# Substitutions in an antibody Fv against a DUF3277 protein

The target is a DUF3277 domain-containing protein from Pseudomonadota.

Target sequence: MELTHVIVPKTSIGGVTIGENISKVQARLSGRYKTENGAHSLTIENGLITAYHDADGIISALSCNADFKGNFENRLWPGMTVADVLKHSRQQVAWSGFVQIDQISGVGLSLPEECDDFDALTDHLDLDFVFNELWVYVF

Starting VH and VL, each numbered sequentially: VH: QVQLVQSGAEVKKPGSSVKVSCKASGYNVIFSEISWVRQAPGQGLEWIGGIFIFVEGPNYNAKFQGRVTITVDKSTTTAYMELSSLRSEDTAVYFCARARPGSNTLYLNVWGQGTTVTVSS VL: DIQMTQSPSSLSASVGDRVTITCKASQSINNLLAWYQQKPGKAPKFLIYAASTRASGVPDRFSGSGSGTDFTLTISSLQPEDFATYFCQQYYSDSLTFGQGTKLEIK

All structures and binding changes described here are computed predictions, not measurements.

## Design 1: VH Val55Leu

With VH Val55Leu, predicted binding suffers. In the starting design, this CDR-H2 valine rests against target Tyr52 and His53. Leucine is also hydrophobic, but it is longer and branches farther from the backbone, so it may fit the space less well. That explanation is tentative, because the leucine cannot be placed reliably. Valine stays.

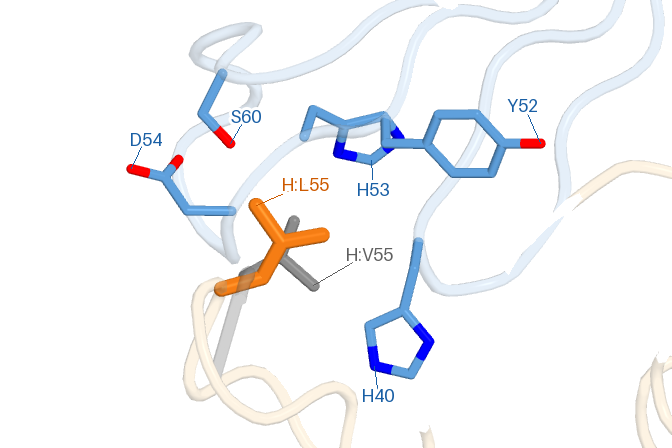
VH Val55Leu, with the old side chain in gray, the new one in orange, and target residues including Tyr52 and His53 in blue. Here and below, any dashes link polar atoms that lie close in one sampled model; some don't hold up in repeat predictions, and the text doesn't count them.

## Design 2: VH Gly57Asn

The computed effect of VH Gly57Asn on binding is strongly favorable. Glycine at this CDR-H2 position only grazes target His40. Asparagine lies against target His40 and Asp54 and forms hydrogen bonds to the target backbone at Ala39, His53 and Asp54.

An amide can both donate and accept hydrogen bonds, which probably suits it to this stretch of accessible backbone. The substitution is carried forward.

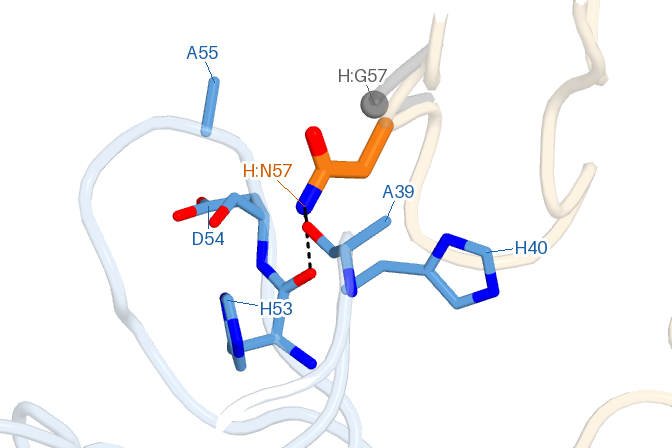
VH Gly57Asn beside target Ala39, His40, His53, Asp54 and Ala55.

## Design 3: VH Pro101Trp

Following VH Pro101Trp, the target is expected to be bound far more weakly than by the best design so far. The proline, in CDR-H3, sits against target Trp135. The modelled position of the new tryptophan is too uncertain to assign contacts, though its large indole may simply need more room than the site offers. Proline is retained.

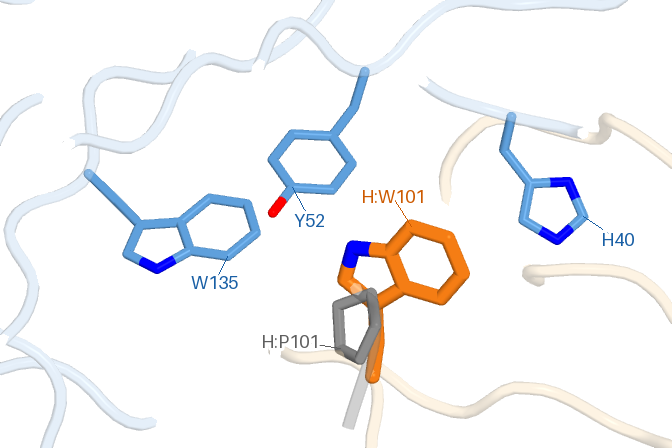
VH Pro101Trp with target His40, Tyr52 and Trp135.

## Design 4: VH Ser103Tyr

For VH Ser103Tyr, the verdict is a predicted gain. This CDR-H3 serine has no consistent contact with the target, whereas tyrosine reaches target Thr43, Asn46 and Gly47. Elsewhere, VH Arg100 settles against target Glu113, and VH Asn57 loses its hydrogen bond to the backbone of target Ala39.

The aromatic side chain seems to span a gap that serine cannot. The best design so far now carries VH Gly57Asn + Ser103Tyr.

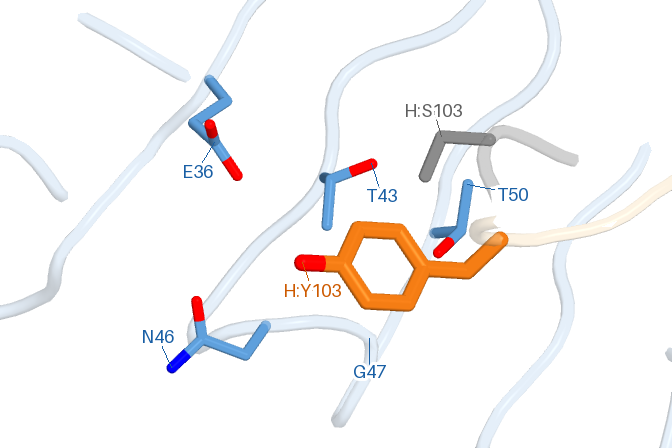
VH Ser103Tyr near target Thr43, Asn46 and Gly47.

## Design 5: VH Val55Thr

Bearing VH Val55Thr, the antibody is predicted to bind less strongly than the best design so far. Threonine touches target Tyr52 and His53, just as valine does. Nearby, VH Asn57 regains its hydrogen bond to the backbone of target Ala39 but stops resting on target His40.

Threonine has nearly the shape of valine, with a hydroxyl replacing a methyl group. The loss therefore suggests that this spot prefers a nonpolar surface. Valine is kept.

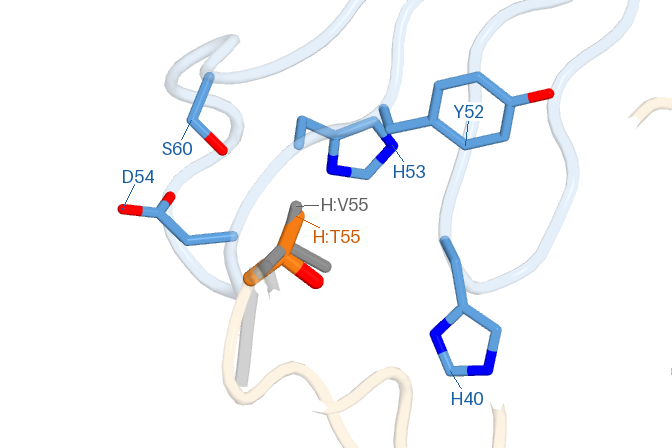
VH Val55Thr among target His40, Tyr52 and His53.

## Design 6: VL Ser56Tyr

With VL Ser56Tyr, modelled binding is essentially unaffected. The CDR-L2 serine brushes target Glu114, and tyrosine makes fuller contact with the same residue. Laying a ring against a flexible, charged side chain may offer little reward, since it supplies no complementary charge. The substitution is not adopted.

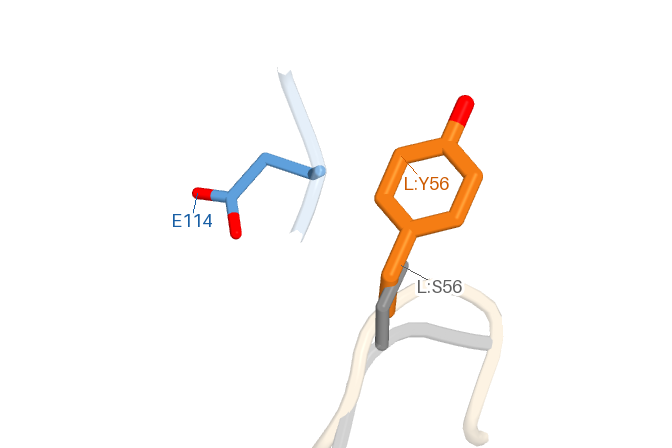
VL Ser56Tyr next to target Glu114.

## Design 7: VH Val55Leu

In the presence of VH Gly57Asn + Ser103Tyr, the computed effect of VH Val55Leu is strongly unfavorable. Leucine keeps valine's contacts with target Tyr52 and His53, but its CDR-H2 neighbors give up some of theirs: VH Phe52 loses target Trp135, and VH Phe54 loses target Ala61. VH Phe31 gains contact with target Phe139.

The longer side chain plausibly nudges the loop out of position. A substitution can preserve its own contacts and still disturb those around it. Valine remains.

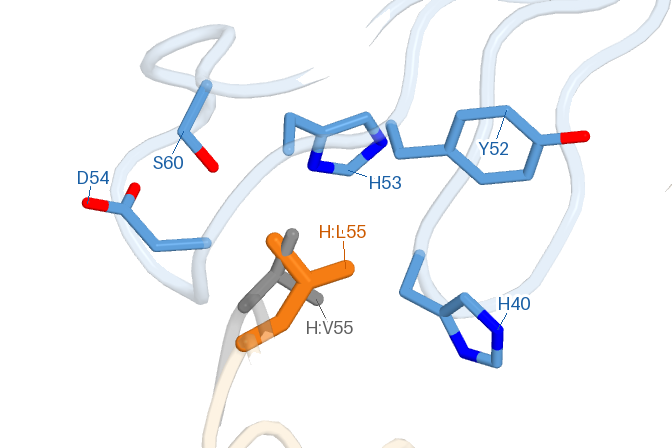
VH Val55Leu with target Tyr52, His53, Asp54 and Ser60.

## Design 8: VH Pro101Ala

Following VH Pro101Ala, the target is expected to be bound more tightly than by the best design so far. Both proline and alanine touch target Trp135, so the contacts do not explain the gain.

Removing the proline ring might let CDR-H3 relax or sit closer to the target. A preference for a small residue would also fit the result with tryptophan in Design 3. Alanine is carried forward alongside VH Asn57 and Tyr103.

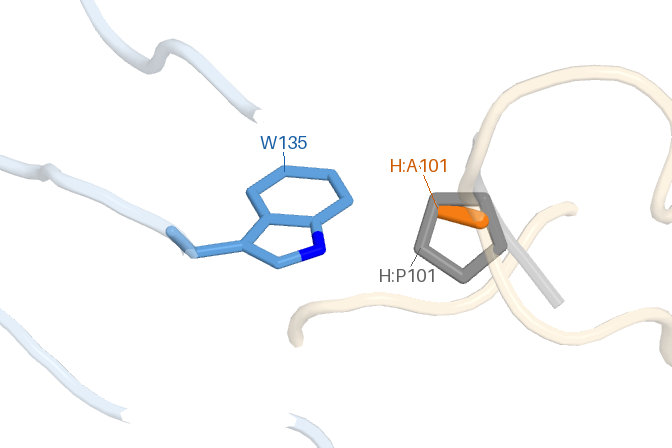
VH Pro101Ala beside target Trp135.

## Design 9: VL Ser56Tyr

For VL Ser56Tyr, now with VH Ala101 in place, the predicted verdict is neutral. Tyrosine again turns a glancing contact with target Glu114 into a fuller one, while VH Tyr27 loses its packing against target Asp117. The same outcome on two backgrounds suggests that extra bulk at this VL position adds little. Serine stays.

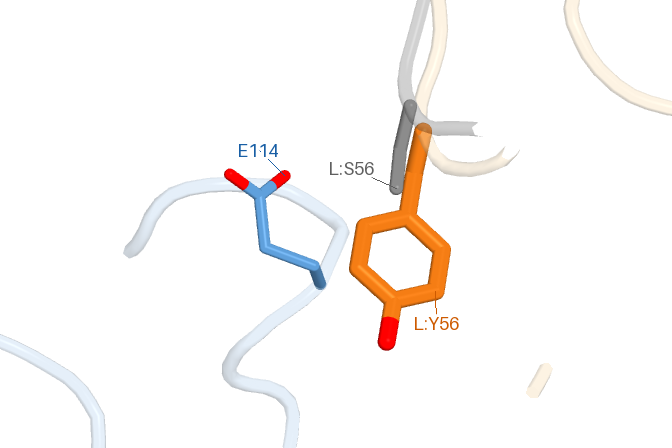
VL Ser56Tyr and target Glu114.

## Design 10: VH Tyr27Phe

Bearing VH Tyr27Phe, the antibody is predicted to bind with about the same strength. The CDR-H1 tyrosine lies against target Asp116 and Asp117 and forms a hydrogen bond to the latter. Phenylalanine, which lacks the hydroxyl, keeps target Asp116, loses Asp117 and picks up Ala94.

Either the hydrogen bond is worth little in competition with water, or the new nonpolar contact makes up for it. The best design so far keeps tyrosine.

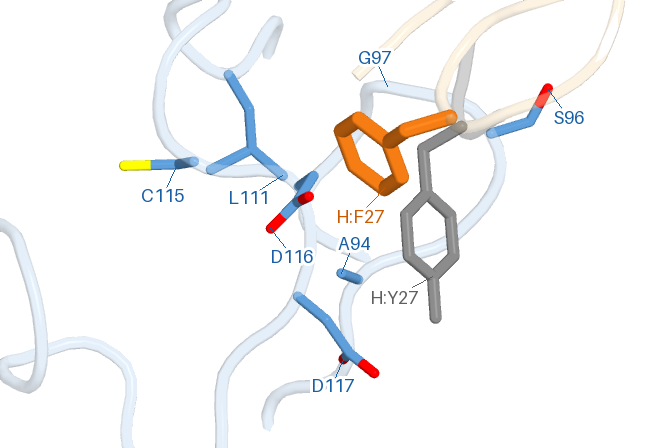
VH Tyr27Phe among target Ala94, Asp116 and Asp117.

## Design 11: VH Phe31Tyr

With VH Phe31Tyr, predicted binding suffers badly. This CDR-H1 phenylalanine nestles among target Trp95, Ser96, Phe98, Trp135 and Tyr137. Tyrosine keeps only Phe98 from that group and also touches target Phe139. VH Asn57 regains its hydrogen bond to the backbone of target Ala39.

The largely aromatic patch appears to have no room or no partner for a hydroxyl, which would force the ring to shift. Phenylalanine is retained.

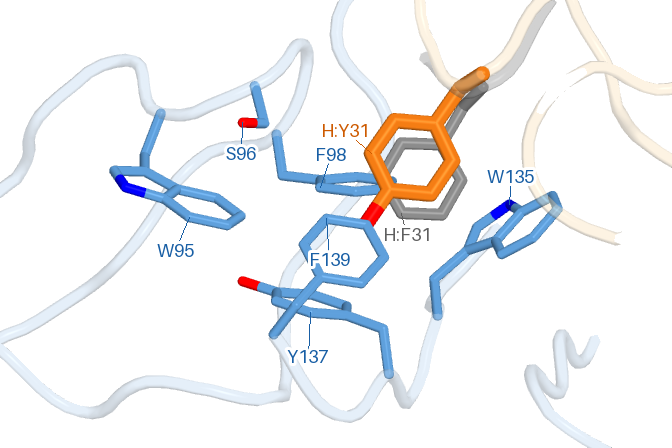
VH Phe31Tyr with target Trp95, Ser96, Phe98, Trp135, Tyr137 and Phe139.

## Design 12: VH Phe52Ser

The computed effect of VH Phe52Ser is unfavorable. The CDR-H2 phenylalanine spans target His40, Tyr52 and Trp135, of which serine reaches only His40. VH Phe54 picks up target Tyr52 and Trp135 while losing target Ser60, and VH Phe31 gains target Phe139.

The neighboring ring seems to move toward the vacated space without fully replacing the lost aromatic surface. The substitution is set aside.

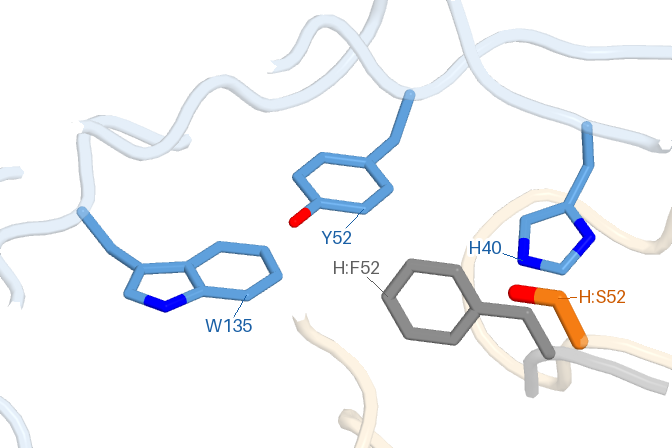
VH Phe52Ser facing target His40, Tyr52 and Trp135.

## Design 13: VH Val55Phe

Following VH Val55Phe, the target is expected to be bound much less well than by the best design so far. Phenylalanine keeps target Tyr52 and His53 and adds Asp54 and Ser60. VH Asn57 gains hydrogen bonds to target His40 and the Ala39 backbone, and VH Phe31 trades target Ser96 for Phe139.

As with leucine in Design 7, however, VH Phe52 loses target Trp135 and VH Phe54 loses target Ala61. The repeated pattern suggests that bulk here pries those rings away, at a cost the new contacts cannot cover. Valine stays.

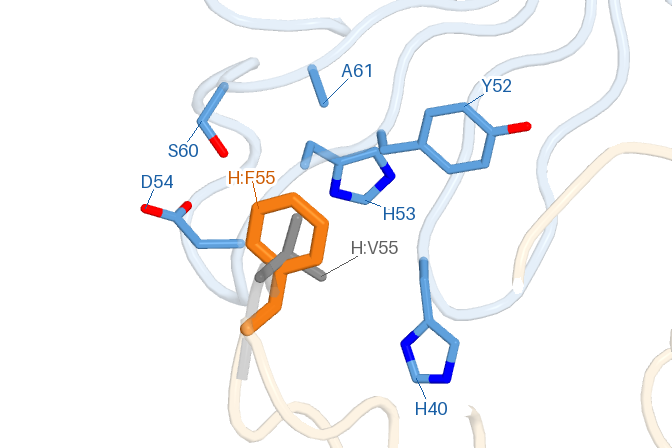
VH Val55Phe among target Tyr52, His53, Asp54, Ser60 and Ala61.

## Design 14: VH Phe54Met

For VH Phe54Met, the verdict is a predicted loss. This CDR-H2 phenylalanine covers target Ser60, Ala61, Tyr137 and Phe139, while methionine holds only Phe139. Elsewhere, VH Tyr27 loses its packing against target Asp117, VH Phe31 exchanges target Ser96 for Phe139, and VH Asn57 regains its bond to the target Ala39 backbone.

Methionine is hydrophobic too, but a narrow, flexible chain probably cannot cover this surface as a flat ring does. Phenylalanine is kept.

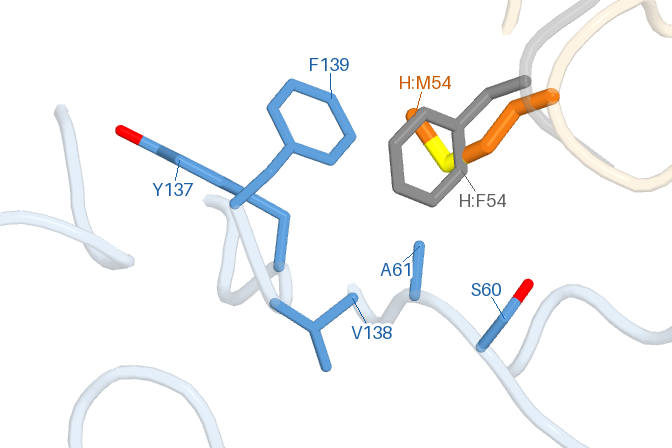
VH Phe54Met near target Ser60, Ala61, Tyr137 and Phe139.

## Design 15: VH Phe54Tyr

Bearing VH Phe54Tyr, the antibody binds with roughly unchanged predicted strength. Tyrosine preserves the contacts with target Ser60, Ala61 and Phe139, loses Tyr137, and adds hydrogen bonds to the target backbone at Ser60 and Val138. VH Tyr27 loses its packing against target Asp117.

Unlike at VH position 31, the hydroxyl finds partners here, although they may only repay the cost of removing it from water. The substitution is not carried forward.

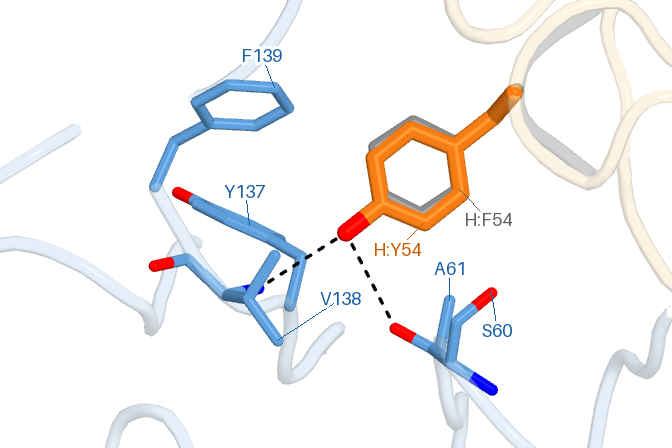
VH Phe54Tyr with target Ser60, Ala61, Tyr137, Val138 and Phe139.

## Design 16: VH Tyr103Ser

With VH Tyr103Ser, which restores the starting residue, modelled binding weakens. Tyrosine lies along target Thr43, Asn46 and Gly47 and forms a hydrogen bond to the Asn46 backbone. Serine gives up all of these and only skims target Glu133, while VH Arg100 loses its salt bridge to that glutamate.

This agrees with Design 4 and suggests that the tyrosine may also help position the rest of CDR-H3. Tyrosine stays.

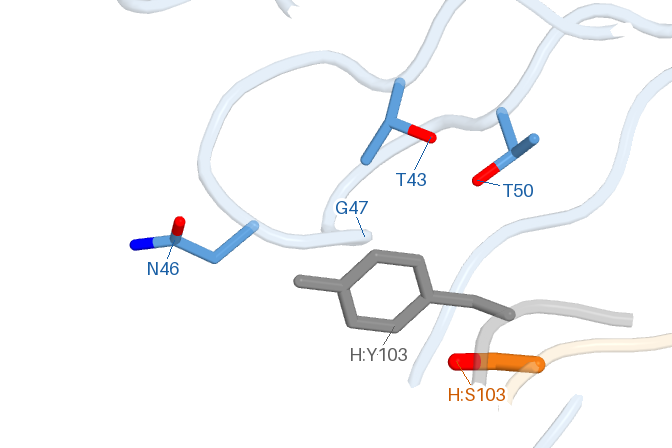
VH Tyr103Ser beside target Thr43, Asn46, Gly47 and Thr50.

## The resulting antibody

The best design overall is Design 8, which carries VH Gly57Asn + Pro101Ala + Ser103Tyr and an unchanged VL. It is predicted to bind far better than the starting design, and its interface is modelled with confidence.

Its sequences: VH: QVQLVQSGAEVKKPGSSVKVSCKASGYNVIFSEISWVRQAPGQGLEWIGGIFIFVENPNYNAKFQGRVTITVDKSTTTAYMELSSLRSEDTAVYFCARARAGYNTLYLNVWGQGTTVTVSS VL: DIQMTQSPSSLSASVGDRVTITCKASQSINNLLAWYQQKPGKAPKFLIYAASTRASGVPDRFSGSGSGTDFTLTISSLQPEDFATYFCQQYYSDSLTFGQGTKLEIK

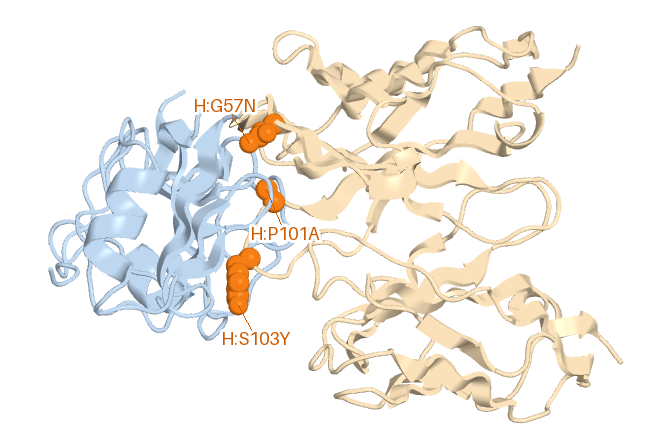
The whole complex, with the target in pale blue, the antibody in pale orange, and the side chains of VH Asn57, Ala101 and Tyr103 as orange spheres.

## What this target wants from a binder

The predictions favor an interface carried mainly by VH and built around aromatic rings. Phenylalanine suits VH position 31, against target Trp95, Phe98, Trp135 and Tyr137, and VH position 52, against target His40, Tyr52 and Trp135. VH position 54 accepts either phenylalanine or tyrosine. Beside these rings, small nonpolar side chains fare best: valine at VH position 55 and alanine at VH position 101.

Around that core, the predictions reward side chains that reach the target backbone: asparagine at VH position 57 for target His53 and Asp54, and tyrosine at VH position 103 for target Asn46. VH Arg98 and Arg100 form modelled salt bridges with target Glu113 and Glu133, respectively, although no substitution tests their importance. Phenylalanine at VH position 27 and tyrosine at VL position 56 make little predicted difference.

In VH, the predictions argue against extra bulk at positions 55 and 101, a hydroxyl at 31 or 55, and removal of the ring at 52, 54 or 103. They favor added contact only where the aromatic core stays seated.